The target is ribosome-binding factor A from Deferribacter.

Target sequence: MEKGYRARRVSELIREELSKLIIYEVKDPLVKSVIITAVKVSNDLSLAKIYFRSYDLEMDLNDVLKGLNRSKGFLRENIKKSLRLKKIPSLEFYIDDVVDEGLKIDNIIKKLHDS

Starting nanobody, numbered sequentially along the chain: EVQLQASGGGLVQAGGSLRLSCAASGRTLGRYLMAWFRQAPGKEREFVTAISYSGKKTSYTDSVKGRFTISRDNAKNTVYLEMNSLKPEDTAVYYCATGRYWSSSRIYDENYYSYWGQGTQVTVSS

Predicted complex (target, then binder):
């Protein structure tokens, strides 16, 4: 319980700080297109999984991922400075692979009706 | 949600041409990536081609490059597949599907796509 609460709190802080960095500090056009959709921090605070999309639907998300990975050191150091965490999580970036939550629900309903 | 209607299939001799259409309708709003997949009898469904919402990005499986052309008319919410120099190996049911974001690693995976049409049969005789 206590570890789960702390991990969720750190997740929220990282999401907020990362979003600020993207708006104000990042210059790479690929990274500036990023929308952070979720941050999940491990219970031991060693790893932050960061899920993203692009507000530019024409941009190749694999290119955006490469841009994020190139910026990883810069982003981690600024988060470290801002949050003063005892452990500094490693950052891992993931393309948000949930395409449409409403569509997932429709597919489930169809499966239940189309035996 | 989105309903997709694929049409334009039929029987054609090898070397012939067909044009498939995929019309989107329903309550869905926004901009969609569109793809064609095909399934031959006894085989798994496979990627054929995809087009981004603007039409600026396209991808083709190797076996159809130079013979098939994907295009779209966003005013009609319709995607087209021009199929030329058809071969018996192109015989399959052709399905259209919608996704949202372009991803060079994911567009080939049928599980990346959210809505699917019922398909249209293409038969190429020798």
């Amino acid at each position: 319980m206590e570890k789960g609460y702390r991990a969720r709190r750190v997740s929220e802080l990282i999401r907020e700080e990362l979003s600020k960095l993207i708006i104000y500090e990042v210059k790479d056009p690929l990274v500036k297109s990023v929308i952070i959709t979720a941050v999940k921090v491990s219970n031991d605070l060693s790893l932050a999984k960061i899920y993203f999309r692009s507000y530019d639907l024409e941009m190749d998300l694999n290119d955006v991922l490469k841009g994020l990975n190139r910026s990883k050191g810069f982003l981690r150091e600024n988060i470290k400075k801002s949050l003063r965490l005892k452990k500094i999580p490693s950052l891992e970036f993931y393309i948000d692979d949930v395409v449409d939550e409403g569509l997932k629900i429709d597919n489930i309903i169809k499966k239940l009706h189309d035996s | 949600e989105v309903q997709l209607q694929a049409s334009g299939g039929g029987l054609v001799q090898a070397g012939g041409s067909l044009r498939l259409s995929c019309a989107a309708s329903g309550r869905t709003l926004g901009r969609y990536l569109m793809a064609w997949f095909r399934q031959a009898p006894g085989k798994e469904r496979e990627f054929v081609t995809a087009i981004s919402y603007s039409g600026k990005k396209t991808s083709y499986t190797d076996s159809v490059k130079g013979r098939f052309t994907i295009s779209r008319d966003n005013a009609k919410n319709t995607v087209y597949l021009e199929m030329n120099s058809l071969k018996p190996e192109d015989t399959a049911v052709y399905y259209c599907a919608t996704g949202r974001y372009w991803s060079s690693s994911r567009i080939y995976d049928e599980n990346y796509y959210s809505y699917w049409g019922q398909g249209t049969q293409v038969t190429v005789s020798s």

Every structure and outcome here comes from computer prediction, not from measurement.

Q: What happens when the nanobody's CDR3 loop takes two swaps, tyrosine 101 to glycine and serine 103 to valine?

A: The variant ranks worse than the starting design, which remains the reference. Tyr101 rests against the target's Arg53, Leu57 and Leu61, while Ser103 hydrogen-bonds to target Asn62. The swaps remove a ring and a hydroxyl, and the model cannot place the variant reliably. Either loss could be responsible.

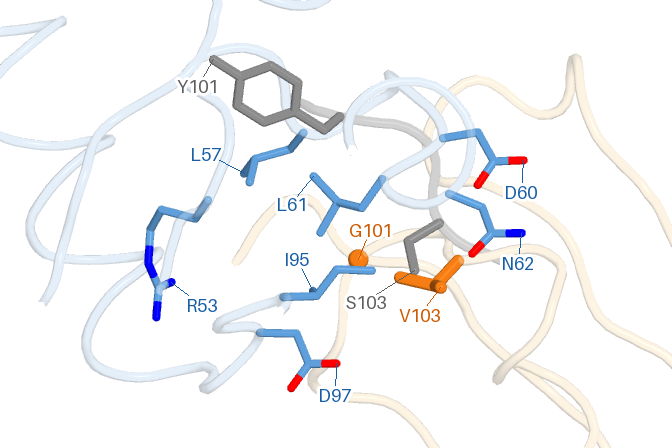
Tyrosine 101 to glycine and serine 103 to valine, with old side chains gray, new ones orange, and target residues including Arg53, Leu57, Leu61 and Asn62 blue. Here and below, any dashes link polar atoms that lie close in one sampled model; a bond that most other predictions lack is treated as absent in the text.

Q: How about serine 54 to asparagine in CDR2, with tyrosine 115 to tryptophan in CDR3?

A: The prediction comes out about level, and neither swap is kept. Ser54 holds target Glu58 through packing and two hydrogen bonds, whereas Asn54 keeps only the side-chain bond. As the nanobody shifts, its Ser52 lets go of Glu58 and its Lys57 reaches that residue's backbone, perhaps compensating. Tyr115 only grazes target Asp100 and Leu103, and tryptophan finds no lasting contact.

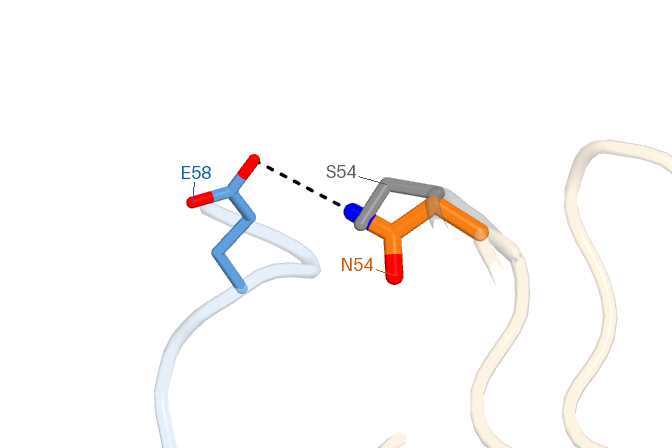
Serine 54 to asparagine, beside target Glu58.

Q: What does tyrosine 53 to aspartate do in CDR2?

A: It makes the nanobody less likely to bind, by the model. Tyr53 bonds to target Glu58 through its backbone, and the variant has no dependable placement. Aspartate could offer the same backbone bond, so repulsion from the glutamate or loss of the ring is a likelier cause.

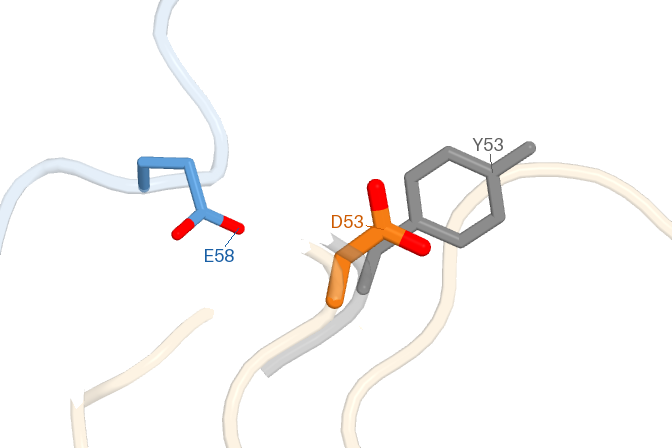
Tyrosine 53 to aspartate, beside target Glu58.

Q: What if CDR3 gets tyrosine 101 to proline and tyrosine 115 to aspartate?

A: This pair comes out behind in the prediction, with its position on the target uncertain. Proline restricts the backbone and probably cannot replace tyrosine against target Arg53, Leu57 and Leu61. The new charge at the lightly engaged position 115 may also contribute.

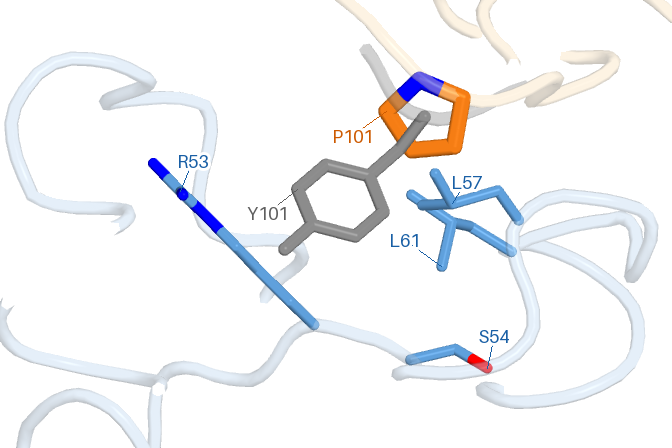
Tyrosine 101 to proline, with target Arg53, Leu57 and Leu61.

Q: How does serine 114 to threonine fare in CDR3?

A: It ranks about the same, so the reference stands. Ser114 touches target Val99, while Thr114 packs against and hydrogen-bonds to neighboring Asp100. The trade appears to be an even one.

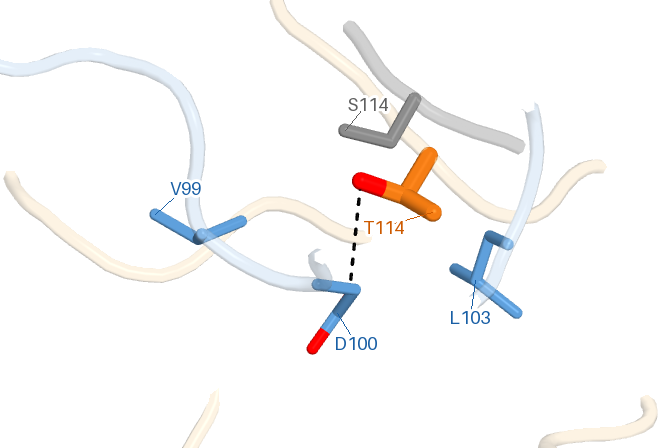
Serine 114 to threonine, with target Val99, Asp100 and Leu103.

Q: What follows from tyrosine 101 to glutamate plus tryptophan 102 to threonine?

A: The variant ranks far worse. In the reference, Trp102 lies against target Asp60 and pairs its backbone with that of target Leu61, which Tyr101 also touches. With both CDR3 rings gone, no convincing complex emerges. Lost packing and a negative charge near an acidic surface are both plausible causes.

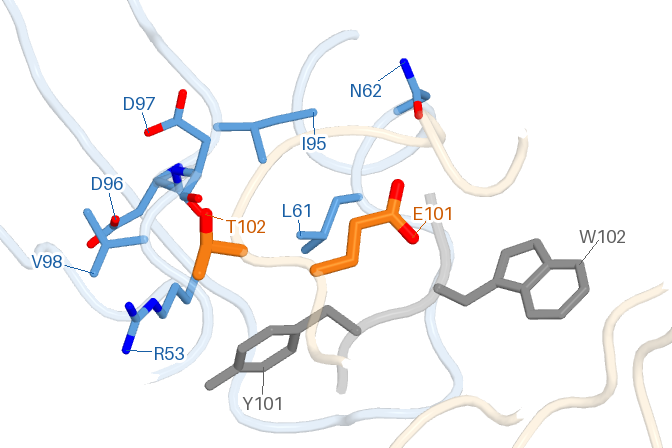
Tyrosine 101 to glutamate and tryptophan 102 to threonine, overlaid on the reference pose near target Arg53, Leu61 and Asp97.

Q: And serine 52 to aspartate in CDR2, together with tyrosine 115 to phenylalanine?

A: By the model, this variant is far less likely to bind, and its placement is unresolved. Ser52 hydrogen-bonds to target Glu58, which aspartate would tend to repel. That seems more disruptive than removing a peripheral hydroxyl at 115, although neither swap is tested alone.

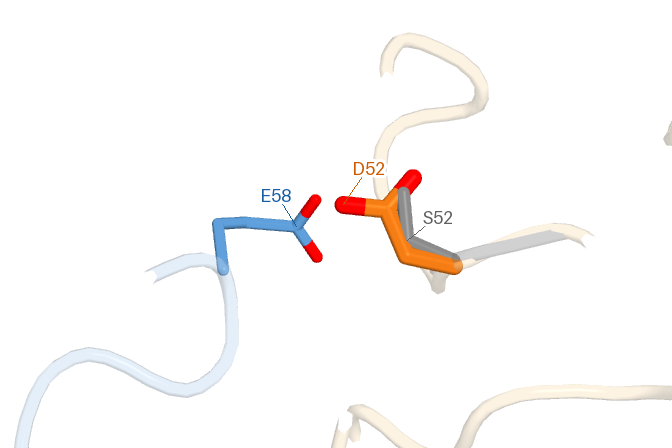
Serine 52 to aspartate, overlaid on the reference pose beside target Glu58.

Q: Where do tryptophan 102 to alanine and tyrosine 115 to leucine leave the design?

A: It falls behind in the prediction and has no reliable fit. Alanine could still make the backbone bond to target Leu61, but offers little surface to target Asp60. This suggests the large ring matters, with the caveat that position 115 changes too.

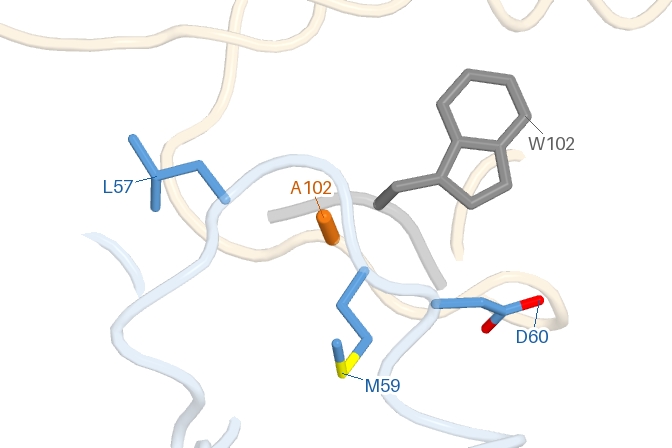
Tryptophan 102 to alanine, overlaid on the reference pose with target Leu57, Met59 and Asp60.

Q: What about lysine 57 to arginine in CDR2, with serine 103 to threonine in CDR3?

A: The variant ranks far better and becomes the reference. Lys57 only brushes target Glu58 and Asp60, whereas Arg57 hydrogen-bonds to the Glu58 backbone. Thr103 gives up serine's bond to target Asn62, instead packing against target Leu61 and Ile95 and bonding to Asp97. Threonine seems suited to this mixed patch, with a methyl for the nonpolar side chains and a hydroxyl for the acid. The nanobody's Tyr101 and Tyr112 also gain contacts with Asp97. This comparison cannot divide the credit between the swaps.

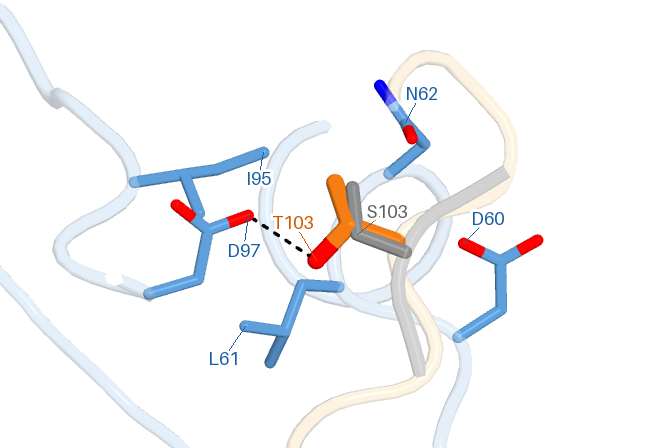
Serine 103 to threonine, with target Leu61, Asn62, Ile95 and Asp97.

Q: How does this reference respond to tyrosine 101 to arginine?

A: It drops far behind in the prediction, and the model settles on no clear arrangement. Tyr101 now spans target Arg53, Leu57, Leu61 and Asp97. Arginine might suit the aspartate, but is probably a poor substitute for an aromatic ring beside two leucines and another arginine.

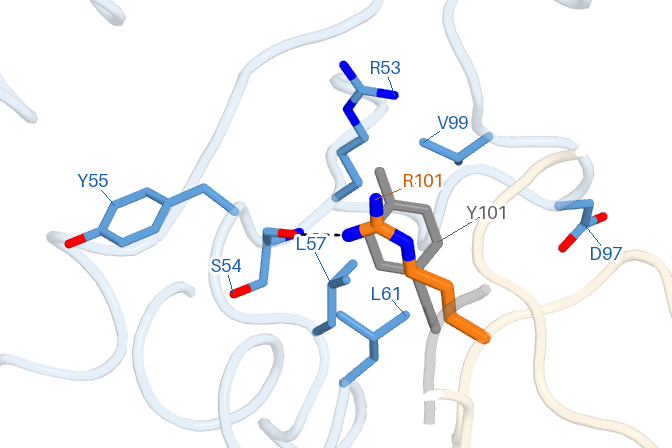
Tyrosine 101 to arginine, with target Arg53, Leu57, Leu61 and Asp97.

Q: What is the effect of serine 104 to arginine in CDR3?

A: Binding becomes far less likely, by the model. Ser104 uses both backbone and side chain to hydrogen-bond with target Asp60 and Asn62. The variant cannot be placed with confidence, plausibly because arginine is too bulky for this close network, despite the nearby acids.

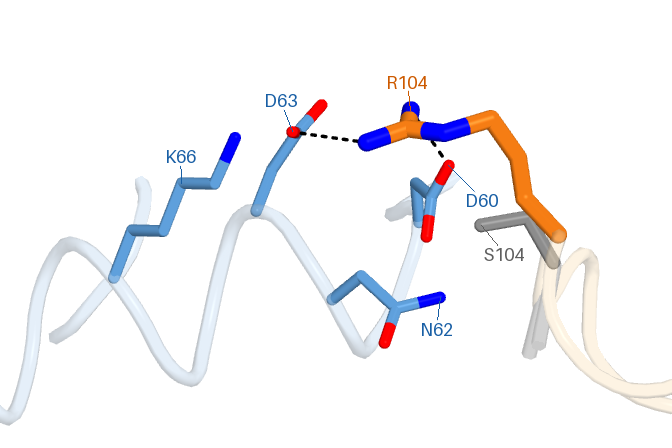
Serine 104 to arginine, with target Asp60, Asn62, Asp63 and Lys66.

Q: What happens with threonine 103 to serine, leaving the nanobody's Arg57 in place?

A: The variant ranks worse, so threonine stays. Ser103 returns to target Asn62, giving up Leu61, Ile95 and Asp97. The nanobody shifts, losing Tyr101's packing and Tyr112's hydrogen bond with target Asp97. This isolates a contribution from threonine's extra methyl group.

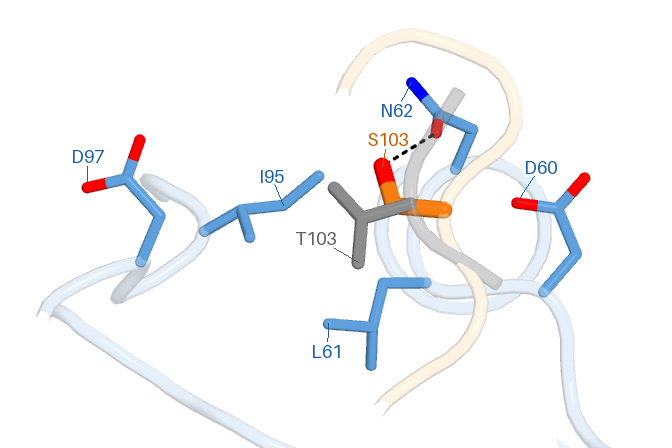
Threonine 103 to serine, with target Leu61, Asn62, Ile95 and Asp97.

Q: How does serine 54 to lysine fare in CDR2?

A: It comes out ahead in the prediction and is carried forward as the reference. Lys54 loses serine's side-chain bond to target Glu58 but keeps the backbone bond and packing. The nanobody's Tyr53 and Lys56 gain backbone bonds to Glu58, and Tyr53 settles against target Leu57. A positive charge may help seat CDR2 on this acidic loop, although Lys54 shows no salt bridge.

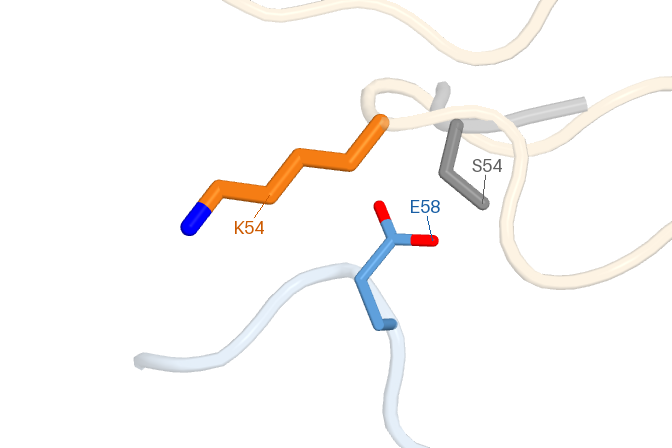
Serine 54 to lysine, beside target Glu58.

Q: What if CDR3 takes arginine 100 to valine and tyrosine 112 to arginine?

A: The ranking hardly moves, and the reference is unchanged. Val100 still touches target Leu57 but loses arginine's salt bridge to target Asp106. Arg112 stays against target Asp97, replacing tyrosine's hydrogen bond with a salt bridge. The nanobody's Tyr53 and Arg106 lose their packing against target Leu57 and Asp97, respectively. Gains and losses may cancel.

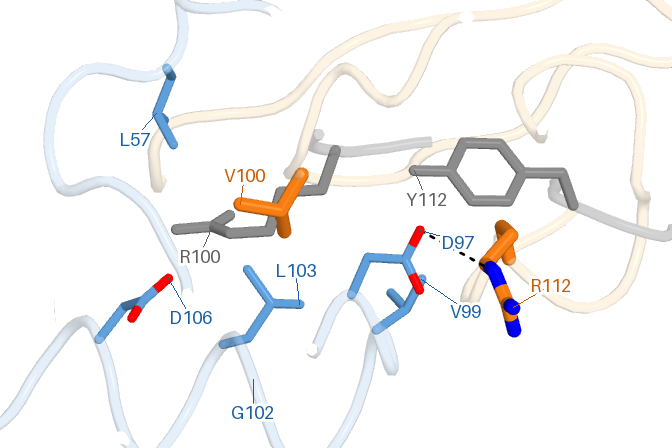
Arginine 100 to valine and tyrosine 112 to arginine, with target Leu57, Asp97 and Asp106.

Q: What does tyrosine 101 to lysine do?

A: This variant ranks far worse. Of tyrosine's target partners, lysine keeps only Leu57, while adding a salt bridge to Asp106. The nanobody moves, bringing its Arg100 to the backbone of target Asp97 and its Ser114 and Tyr115 onto target Val99. Meanwhile, its Thr103 loses target Ile95 and Asp97, and its Arg106 stops packing against Asp97. The new contacts apparently cannot replace the arrangement the ring supports.

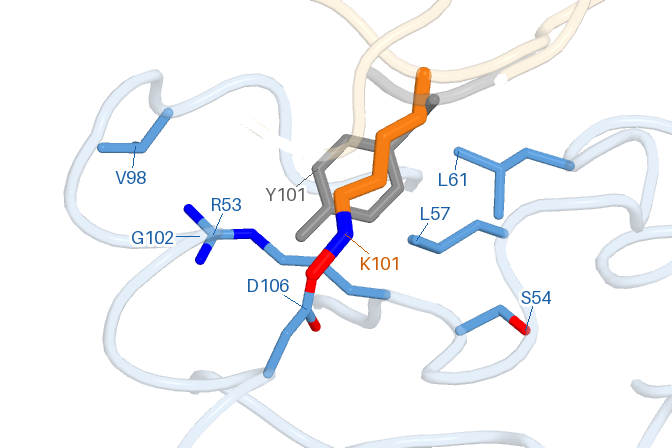
Tyrosine 101 to lysine, with target Arg53, Leu57, Leu61 and Asp106.

The best design overall carries serine 54 to lysine, lysine 57 to arginine and serine 103 to threonine. It ranks far better than the start, with a confidently predicted interface.

Final sequence: EVQLQASGGGLVQAGGSLRLSCAASGRTLGRYLMAWFRQAPGKEREFVTAISYKGKRTSYTDSVKGRFTISRDNAKNTVYLEMNSLKPEDTAVYYCATGRYWTSSRIYDENYYSYWGQGTQVTVSS

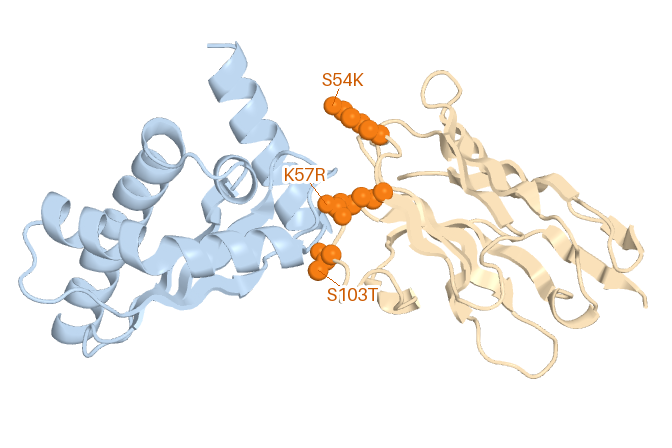
The final complex, with the target pale blue, the nanobody pale orange and side chains that differ from the start as orange spheres.

The predictions favor a binder that grips the target's largely acidic stretch from Leu57 to Asp63 and reaches across to Ile95 and Asp97. In CDR3, they favor tyrosine at 101 against the target's leucines, threonine at 103 for both packing and hydrogen bonding, and a small, polar serine at 104. Tryptophan at 102 also looks valuable, though it is only replaced in paired swaps. Binder positions 100, 112 and 114 appear more tolerant.

In CDR2, the predictions favor hydrogen-bond donors and positive charge around target Glu58: Ser52, Tyr53, Lys54 and Arg57, which forms a salt bridge with target Asp63 in the final model. They argue against aspartate at binder position 53 and probably 52, against a bulky residue at 104, and against trading the ring at 101 for a positive charge, however acidic the surrounding surface.